The target is a putative nuclease (SNase domain-containing protein).

Target sequence: MAKAKPKETYVRNAKVNGVVDGDTVDLQVDLGCDISINMRCRLDGINAPEKNTDAGKTSKAWVEKTLPVGTAVVVQTVQDKQEKYGRYLATVFLPNTAKSINDQLIEQGLAKPYHGEART

Starting antibody Fv, with each chain numbered sequentially: VH: QVQLVQSGAEMKKPGASVKVSCKASGYTLTTNAIHWVRQAPGQGLEWMGWIPGNVDLTNYAQKFQDWVTMTRDTSINTAYMELRLRSDDTAVYYCARLVLLGKTYTLDDWGQGTLVTVSS VL: DIQMTQSPSFLSASVGDRVTITCRASQGIENELAWYQQKPGKAPKLLIYAADNLARGVPSRFGGSGSGTEFTLTISSLQPEDFATYYCQQSDTIPRTFGPGTKVEIK

A model of the two together, with the target as the first chain:
Amino acid sequence: MAKAKPKETYVRNAKVNGVVDGDTVDLQVDLGCDISINMRCRLDGINAPEKNTDAGKTSKAWVEKTLPVGTAVVVQTVQDKQEKYGRYLATVFLPNTAKSINDQLIEQGLAKPYHGEART
Amino acid sequence: QVQLVQSGAEMKKPGASVKVSCKASGYTLTTNAIHWVRQAPGQGLEWMGWIPGNVDLTNYAQKFQDWVTMTRDTSINTAYMELRLRSDDTAVYYCARLVLLGKTYTLDDWGQGTLVTVSS
Amino acid sequence: DIQMTQSPSFLSASVGDRVTITCRASQGIENELAWYQQKPGKAPKLLIYAADNLARGVPSRFGGSGSGTEFTLTISSLQPEDFATYYCQQSDTIPRTFGPGTKVEIK
Repeated sequence: MAKAKPKETYVRNAKVNGVVDGDTVDLQVDLGCDISINMRCRLDGINAPEKNTDAGKTSKAWVEKTLPVGTAVVVQTVQDKQEKYGRYLATVFLPNTAKSINDQLIEQGLAKPYHGEART
Repeated sequence: QVQLVQSGAEMKKPGASVKVSCKASGYTLTTNAIHWVRQAPGQGLEWMGWIPGNVDLTNYAQKFQDWVTMTRDTSINTAYMELRLRSDDTAVYYCARLVLLGKTYTLDDWGQGTLVTVSS
Repeated sequence: DIQMTQSPSFLSASVGDRVTITCRASQGIENELAWYQQKPGKAPKLLIYAADNLARGVPSRFGGSGSGTEFTLTISSLQPEDFATYYCQQSDTIPRTFGPGTKVEIK
């Protein structure tokens, strides 16, 4: 079975600990076996406006209203890599919602698409 | 096919309010932000503000702060702009849907416009 | 706020002429610029997005170029139906400001 081993995934259950800004959230991520870690996650593939602007405050408020503290989410990370500021690159989903928070921010005009770095 | 159909022309006095409706068809209002733009007679286009499709958050141009309120009613797929009128607010008022084309945001679908005339 | 200017304010040209309209932003906006056409009594219609991409259904005689602070809209062979006012709009920041417009008159 060397060619058909199980595919490693980076998809985990998590709870929202807080919202730092429009593209950064703090999550308590369940690793299984009664182990959880706190991860500061950057929403992959987007750039929110600068947090000290009206637009940036609006993006943060949207995330706070959509992801209140304690909310259960599903998070997919990029191989647990940290970016330049020590944040994990992540895609975040609410339960029963196919469209990620990342994509919703883009579609609502609250963040711009970001094609910076290749991962995977 | 996406359409935005606005309410009819209004005649008002200074100090009154007007509430312009913008009914969407061909898509679900919650998926995209709505922007409001006005045009005084013989003048150019003036951006007024916007509301996300799925959260009650708004940004208004500073000129309209404290005078305009933008809302929506998702049960009837309709966005609203309410303005407390001053004597210089005669204009055609447009709603427009924000879309992402390529990597940039643009206003692709526009309502037909609503003339609001303010006279003493 | 980003200020947008347009040049010229008015333009008179004949059918078949090449027409060029310039838009300038008060600060760099990369390619975050759209062009709209507005005919009298009608809502604006998107022509160009991301500085140089034609919107769907727009004739190939329209073209856009530029980046940073200076942008152009070109109509390679002016047609009678191109009589309209043309606006640029920056989409880099809120408020999403418009240029003052360029009115194109035929003949």

Every structure and binding outcome described here is a computed prediction, not a measurement.

Q: Heavy Tyr105 hydrogen-bonds to the backbone of target Ile106 and Ala111 and lies against Ile106, Gly109 and Lys112. Does histidine in its place improve predicted binding?

A: Yes, it does, and this mutant becomes the current lead. Histidine keeps the bond to target Ile106 and the packing with Ile106 and Gly109. A smaller polar ring may fit more comfortably, though the contacts alone do not explain the gain.

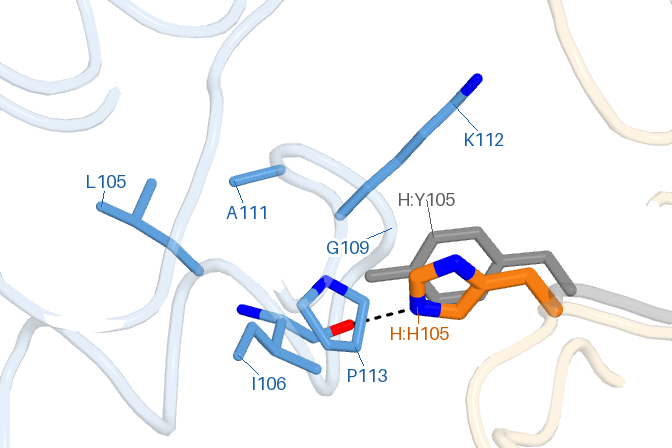
Histidine (orange) in place of heavy Tyr105 (gray), with target residues including Ile106, Gly109, Ala111 and Lys112 (blue). Each close-up shows one of several predicted models, with close polar atoms joined by dashes; some don't hold up in repeat predictions, and the text doesn't count them.

Q: Heavy Leu100 rests on target Ile106 and Pro113, and light Glu32 forms a salt bridge with target Lys112. What is expected from asparagine in place of Leu100 and tyrosine in place of Glu32?

A: Binding is likely much impaired. No reliable pose emerges. Polar asparagine may suit that hydrophobic patch poorly, but either swap could contribute.

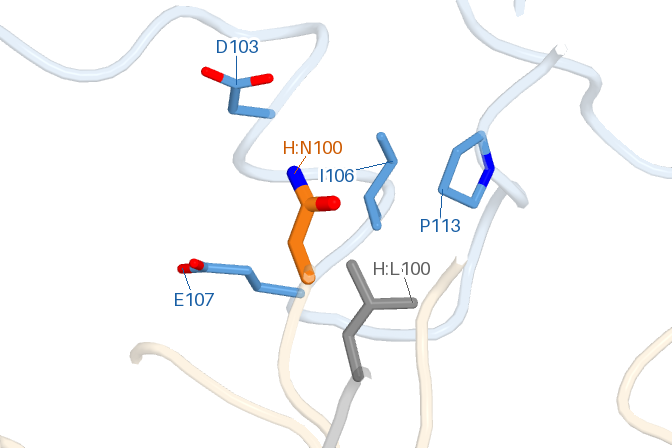
Asparagine in place of heavy Leu100, near target Ile106 and Pro113.

Q: Say we put asparagine in place of heavy Leu98, which only grazes target Gln108 and Gly109. Gain, loss or no real change?

A: A large predicted loss, with the complex left uncertain. Such slight contacts cannot explain it; perhaps leucine supports the shape of CDR-H3.

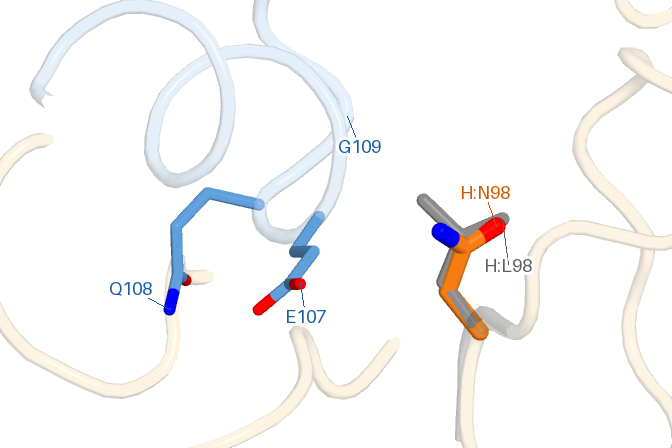
Asparagine in place of heavy Leu98, near target Glu107, Gln108 and Gly109.

Q: Is there any benefit from just tyrosine in place of light Glu32, the salt-bridge partner of target Lys112?

A: None; it is a predicted liability. Tyrosine still lies against the lysine but cannot pair with its charge. Trading that pairing for a bulky ring may be the cost.

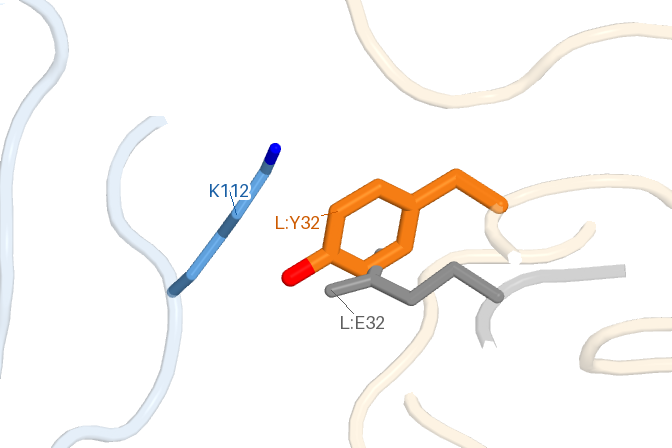
Tyrosine in place of light Glu32, beside target Lys112.

Q: Heavy Thr31 and Gly53 hydrogen-bond through their backbones to target Gln108, while light Ile94 touches target Ala55. Does predicted binding improve with isoleucine in place of Thr31, threonine in place of Gly53 and phenylalanine in place of Ile94?

A: No, it is far worse. Heavy Ile31 and light Phe94 keep the old contacts, while heavy Thr53 presses against target Gln108 and makes a different hydrogen bond to it. A side chain where glycine sat may strain the loop, although no swap is isolated.

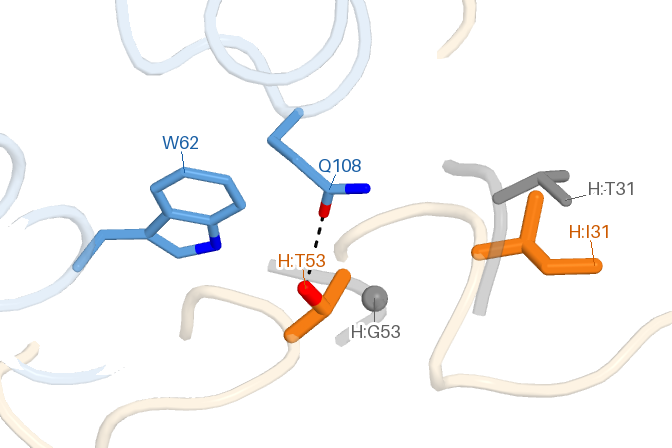
Threonine in place of heavy Gly53 and isoleucine in place of heavy Thr31, with target Trp62 and Gln108.

Q: Heavy Asn32 brushes target Glu107 and Gln108. How should glycine in its place compare with the current lead?

A: Predicted binding is comparable, and the swap is not kept. Glycine stays in faint contact with both, while heavy Thr31 loses its backbone bond to target Gln108. The asparagine side chain seems to add little.

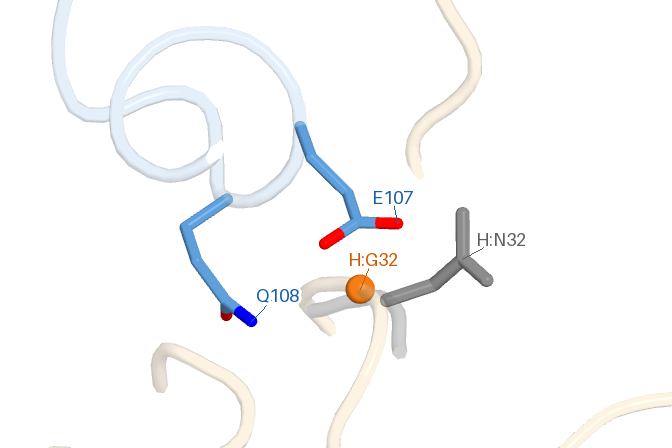
Glycine in place of heavy Asn32, near target Glu107 and Gln108.

Q: Heavy Ala33 hardly reaches target Gln108, while heavy Leu57 nestles among target Thr58, Ala61, Trp62 and Lys65. With tyrosine in place of Ala33 and isoleucine in place of Leu57, do we gain, lose or stay level?

A: We lose heavily in the prediction, and no dependable pose is found. Tyrosine may lack room, or isoleucine's branching may fit the target helix badly.

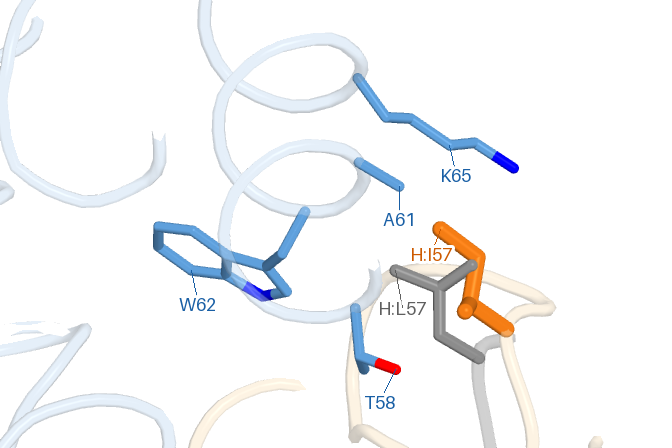
Isoleucine in place of heavy Leu57, with target Thr58, Ala61, Trp62 and Lys65.

Q: Heavy Val55 shares target Trp62 and Lys65 with heavy Leu57. Is there any benefit from tyrosine in place of Val55, with arginine in place of both heavy Ala33 and Leu57?

A: None; the set is a severe predicted liability, with no trustworthy placement on the target. Three larger side chains may crowd the interface, and arginine near target Lys65 could add charge repulsion.

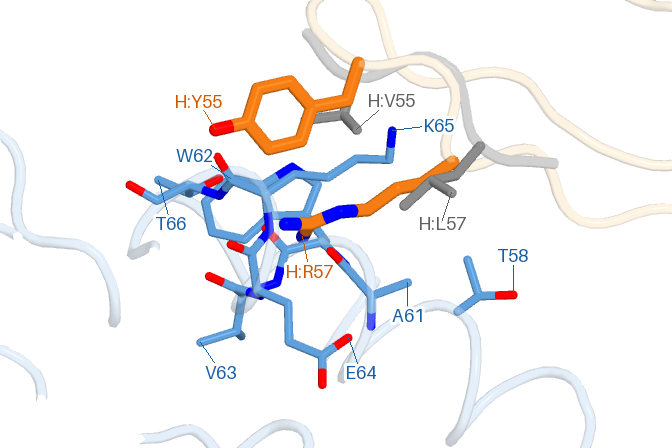
Arginine in place of heavy Leu57 and tyrosine in place of heavy Val55, overlaid on the current lead's pose near target Thr58, Ala61, Trp62 and Lys65.

Q: Heavy Asn54 hydrogen-bonds to target Trp62 and sits against both it and Gln108. Does leucine in its place make a better binder?

A: No, a worse one is predicted. Leucine still touches target Trp62, and heavy Gly53 gains a backbone bond to that residue. This apparently does not replace the polar amide's hydrogen bond and its contact with target Gln108.

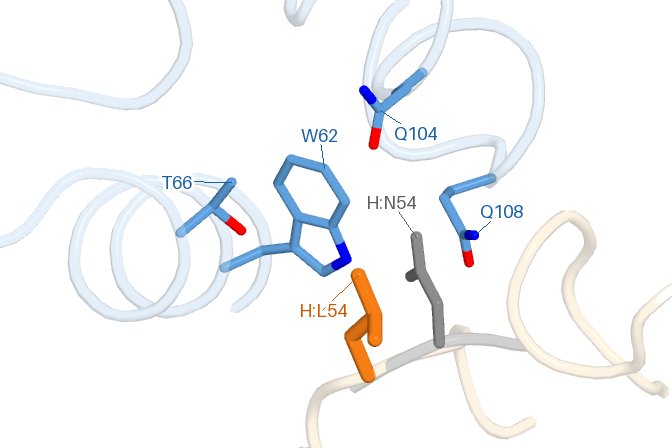
Leucine in place of heavy Asn54, with target Trp62, Gln104 and Gln108.

Q: Heavy Asp56 has no lasting target contact, and light Ile94 touches target Ala55. What is expected from glutamate in place of Asp56 and tyrosine in place of Ile94?

A: Improved binding is predicted, and both swaps join the current lead. Light Tyr94 still touches target Ala55 and adds a hydrogen bond to the backbone of target Gly109. Heavy Pro52 now meets target Gln108, while heavy Leu57 leaves target Thr58. The tyrosine hydroxyl is a plausible source of the gain, though glutamate may contribute.

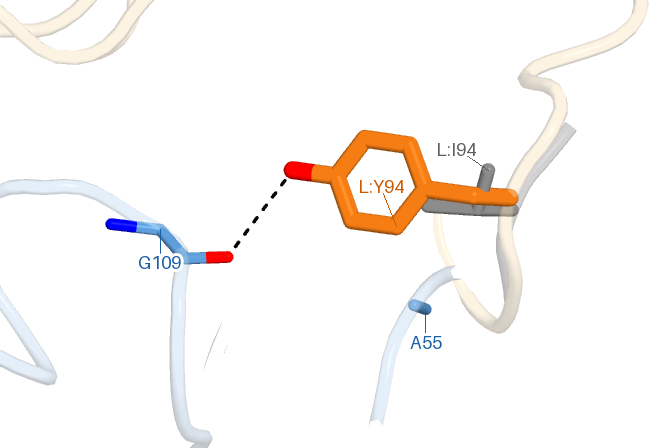
Tyrosine in place of light Ile94, with target Ala55 and Gly109.

Q: Heavy Asn32 skims target Glu107 and Gln108, and heavy Asn54 now hydrogen-bonds to target Trp62 and Gln104. Say we put serine in place of Asn32 and alanine in place of Asn54: gain, loss or no real change?

A: A large predicted loss. Serine keeps the faint contacts, but alanine trades both bonds for a backbone bond to target Gln108. Heavy Thr31 loses its bond to that glutamine, heavy Pro52 its packing there, and heavy Leu57 its contact with target Lys65. Given the earlier single swaps, removing heavy Asn54 is the likelier cause.

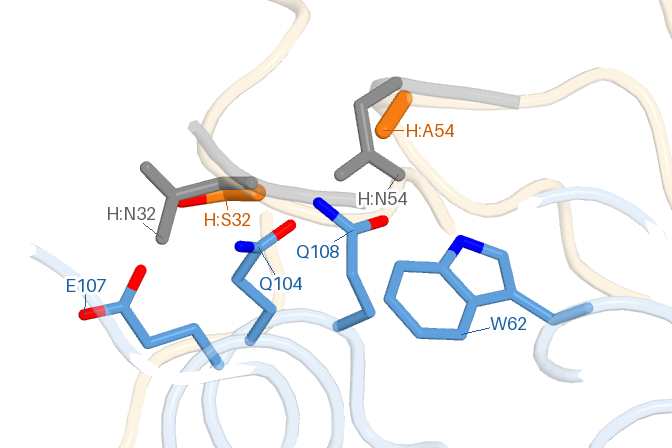
Alanine in place of heavy Asn54 and serine in place of heavy Asn32, with target Trp62, Gln104, Glu107 and Gln108.

Q: Heavy Val55 leans on target Trp62 and Lys65, heavy Lys103 grazes target Pro113 and His115, and light Glu32 pairs with target Lys112. Is there any benefit from alanine in place of Val55, glycine in place of Lys103 and asparagine in place of Glu32?

A: Yes, a predicted benefit, and all three carry forward. The new residues only brush target Trp62, Pro113 and Lys112, respectively. The salt bridge goes, as do heavy Pro52's packing with target Gln108 and heavy Asn54's bond to target Gln104. These thinner contacts do not explain the gain; smaller side chains may let the loops settle.

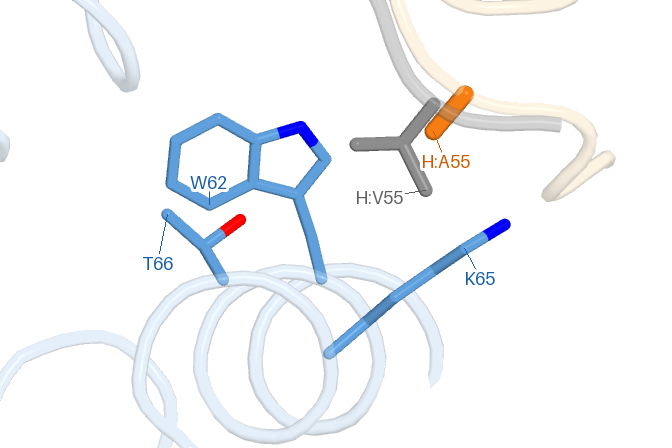
Alanine in place of heavy Val55, near target Trp62 and Lys65.

Q: Heavy Trp50 covers target Gly109 and Leu110, and heavy Leu100 covers target Ile106 and Pro113. Does serine in place of Trp50, with tryptophan in place of Leu100, make a better binder?

A: No, a far worse one is predicted. Serine makes no steady target contact, while the new tryptophan keeps leucine's partners. Heavy Ala33 and Pro52 gain packing with target Gln108, and Pro52 also with target Leu110. Losing the broad ring of heavy Trp50 may outweigh this, though extra bulk at heavy position 100 could also hurt.

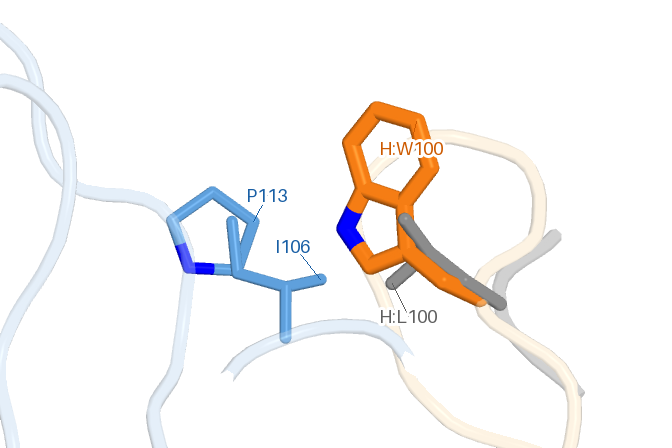
Tryptophan in place of heavy Leu100, with target Ile106 and Pro113.

Q: Heavy Pro52 sits just within reach of target Gln108 and Leu110. How should tyrosine in its place fare against the current lead?

A: Binding is expected to be greatly impaired, and no convincing pose appears. Proline may set the turn of CDR-H2 where a large ring cannot fit.

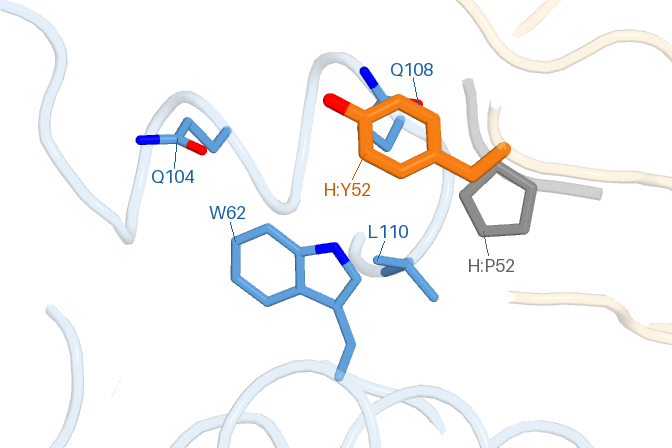
Tyrosine in place of heavy Pro52, overlaid on the current lead's pose near target Trp62, Gln104, Gln108 and Leu110.

Q: Say we put tyrosine in place of heavy Leu98, still in marginal contact with target Gln108 and Gly109. Gain, loss or no real change?

A: A large predicted loss, despite added contacts. Tyrosine rests on target Gly109, while target Arg119 gains a backbone bond from light Gly28 and packing from light Glu30. Since asparagine also fares badly here, leucine's size and hydrophobicity probably matter within the antibody.

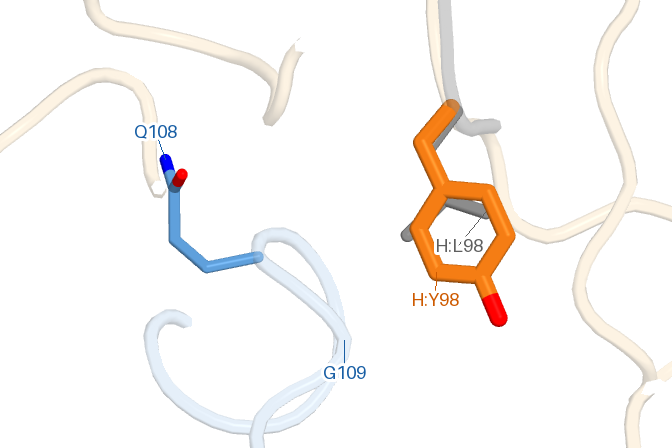
Tyrosine in place of heavy Leu98, near target Gln108 and Gly109.

The best design overall is the twelfth mutant, predicted with a confident interface to bind far better than the starting antibody. It carries heavy Ala55, Glu56, Gly103 and His105, with light Asn32 and Tyr94.

Final sequence: VH: QVQLVQSGAEMKKPGASVKVSCKASGYTLTTNAIHWVRQAPGQGLEWMGWIPGNAELTNYAQKFQDWVTMTRDTSINTAYMELRLRSDDTAVYYCARLVLLGGTHTLDDWGQGTLVTVSS VL: DIQMTQSPSFLSASVGDRVTITCRASQGIENNLAWYQQKPGKAPKLLIYAADNLARGVPSRFGGSGSGTEFTLTISSLQPEDFATYYCQQSDTYPRTFGPGTKVEIK

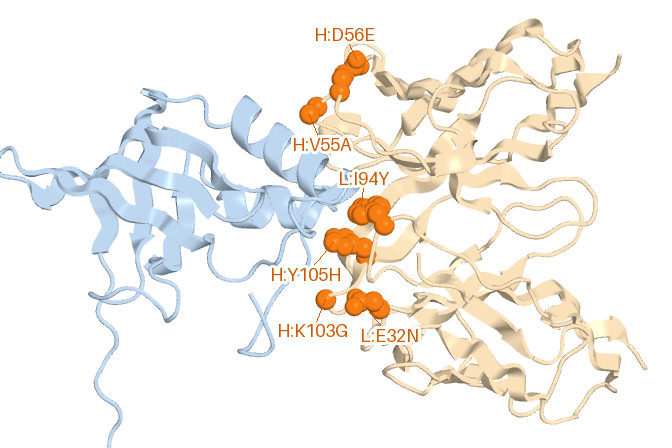
The final complex, with the target pale blue, the antibody pale orange and the side chains that differ from the start as orange spheres.

The predictions favor a binder that combines hydrophobic packing with well-placed hydrogen bonds. Target Gln108 is held by the backbones of heavy Thr30, Thr31 and Gly53, and target Trp62 by the amide of heavy Asn54. Rings with polar groups, heavy His105 and light Tyr94, reach the target backbone at Ile106 and Gly109, while acidic light Asp92 pairs with target Lys112. Hydrophobic cover comes from heavy Trp50 over target Gly109 and Leu110, heavy Leu57 over target Ala61 and Trp62, and heavy Leu100 over target Ile106 and Pro113.

They also favor keeping heavy Pro52 and Leu98 despite their slight contacts, and accept small residues at heavy positions 55 and 103. They disfavor removing the amide of heavy Asn54 or putting tyrosine at light position 32, although the salt bridge there appears dispensable. Larger side chains at heavy positions 33 and 53 look risky too, on the weaker evidence of combined swaps.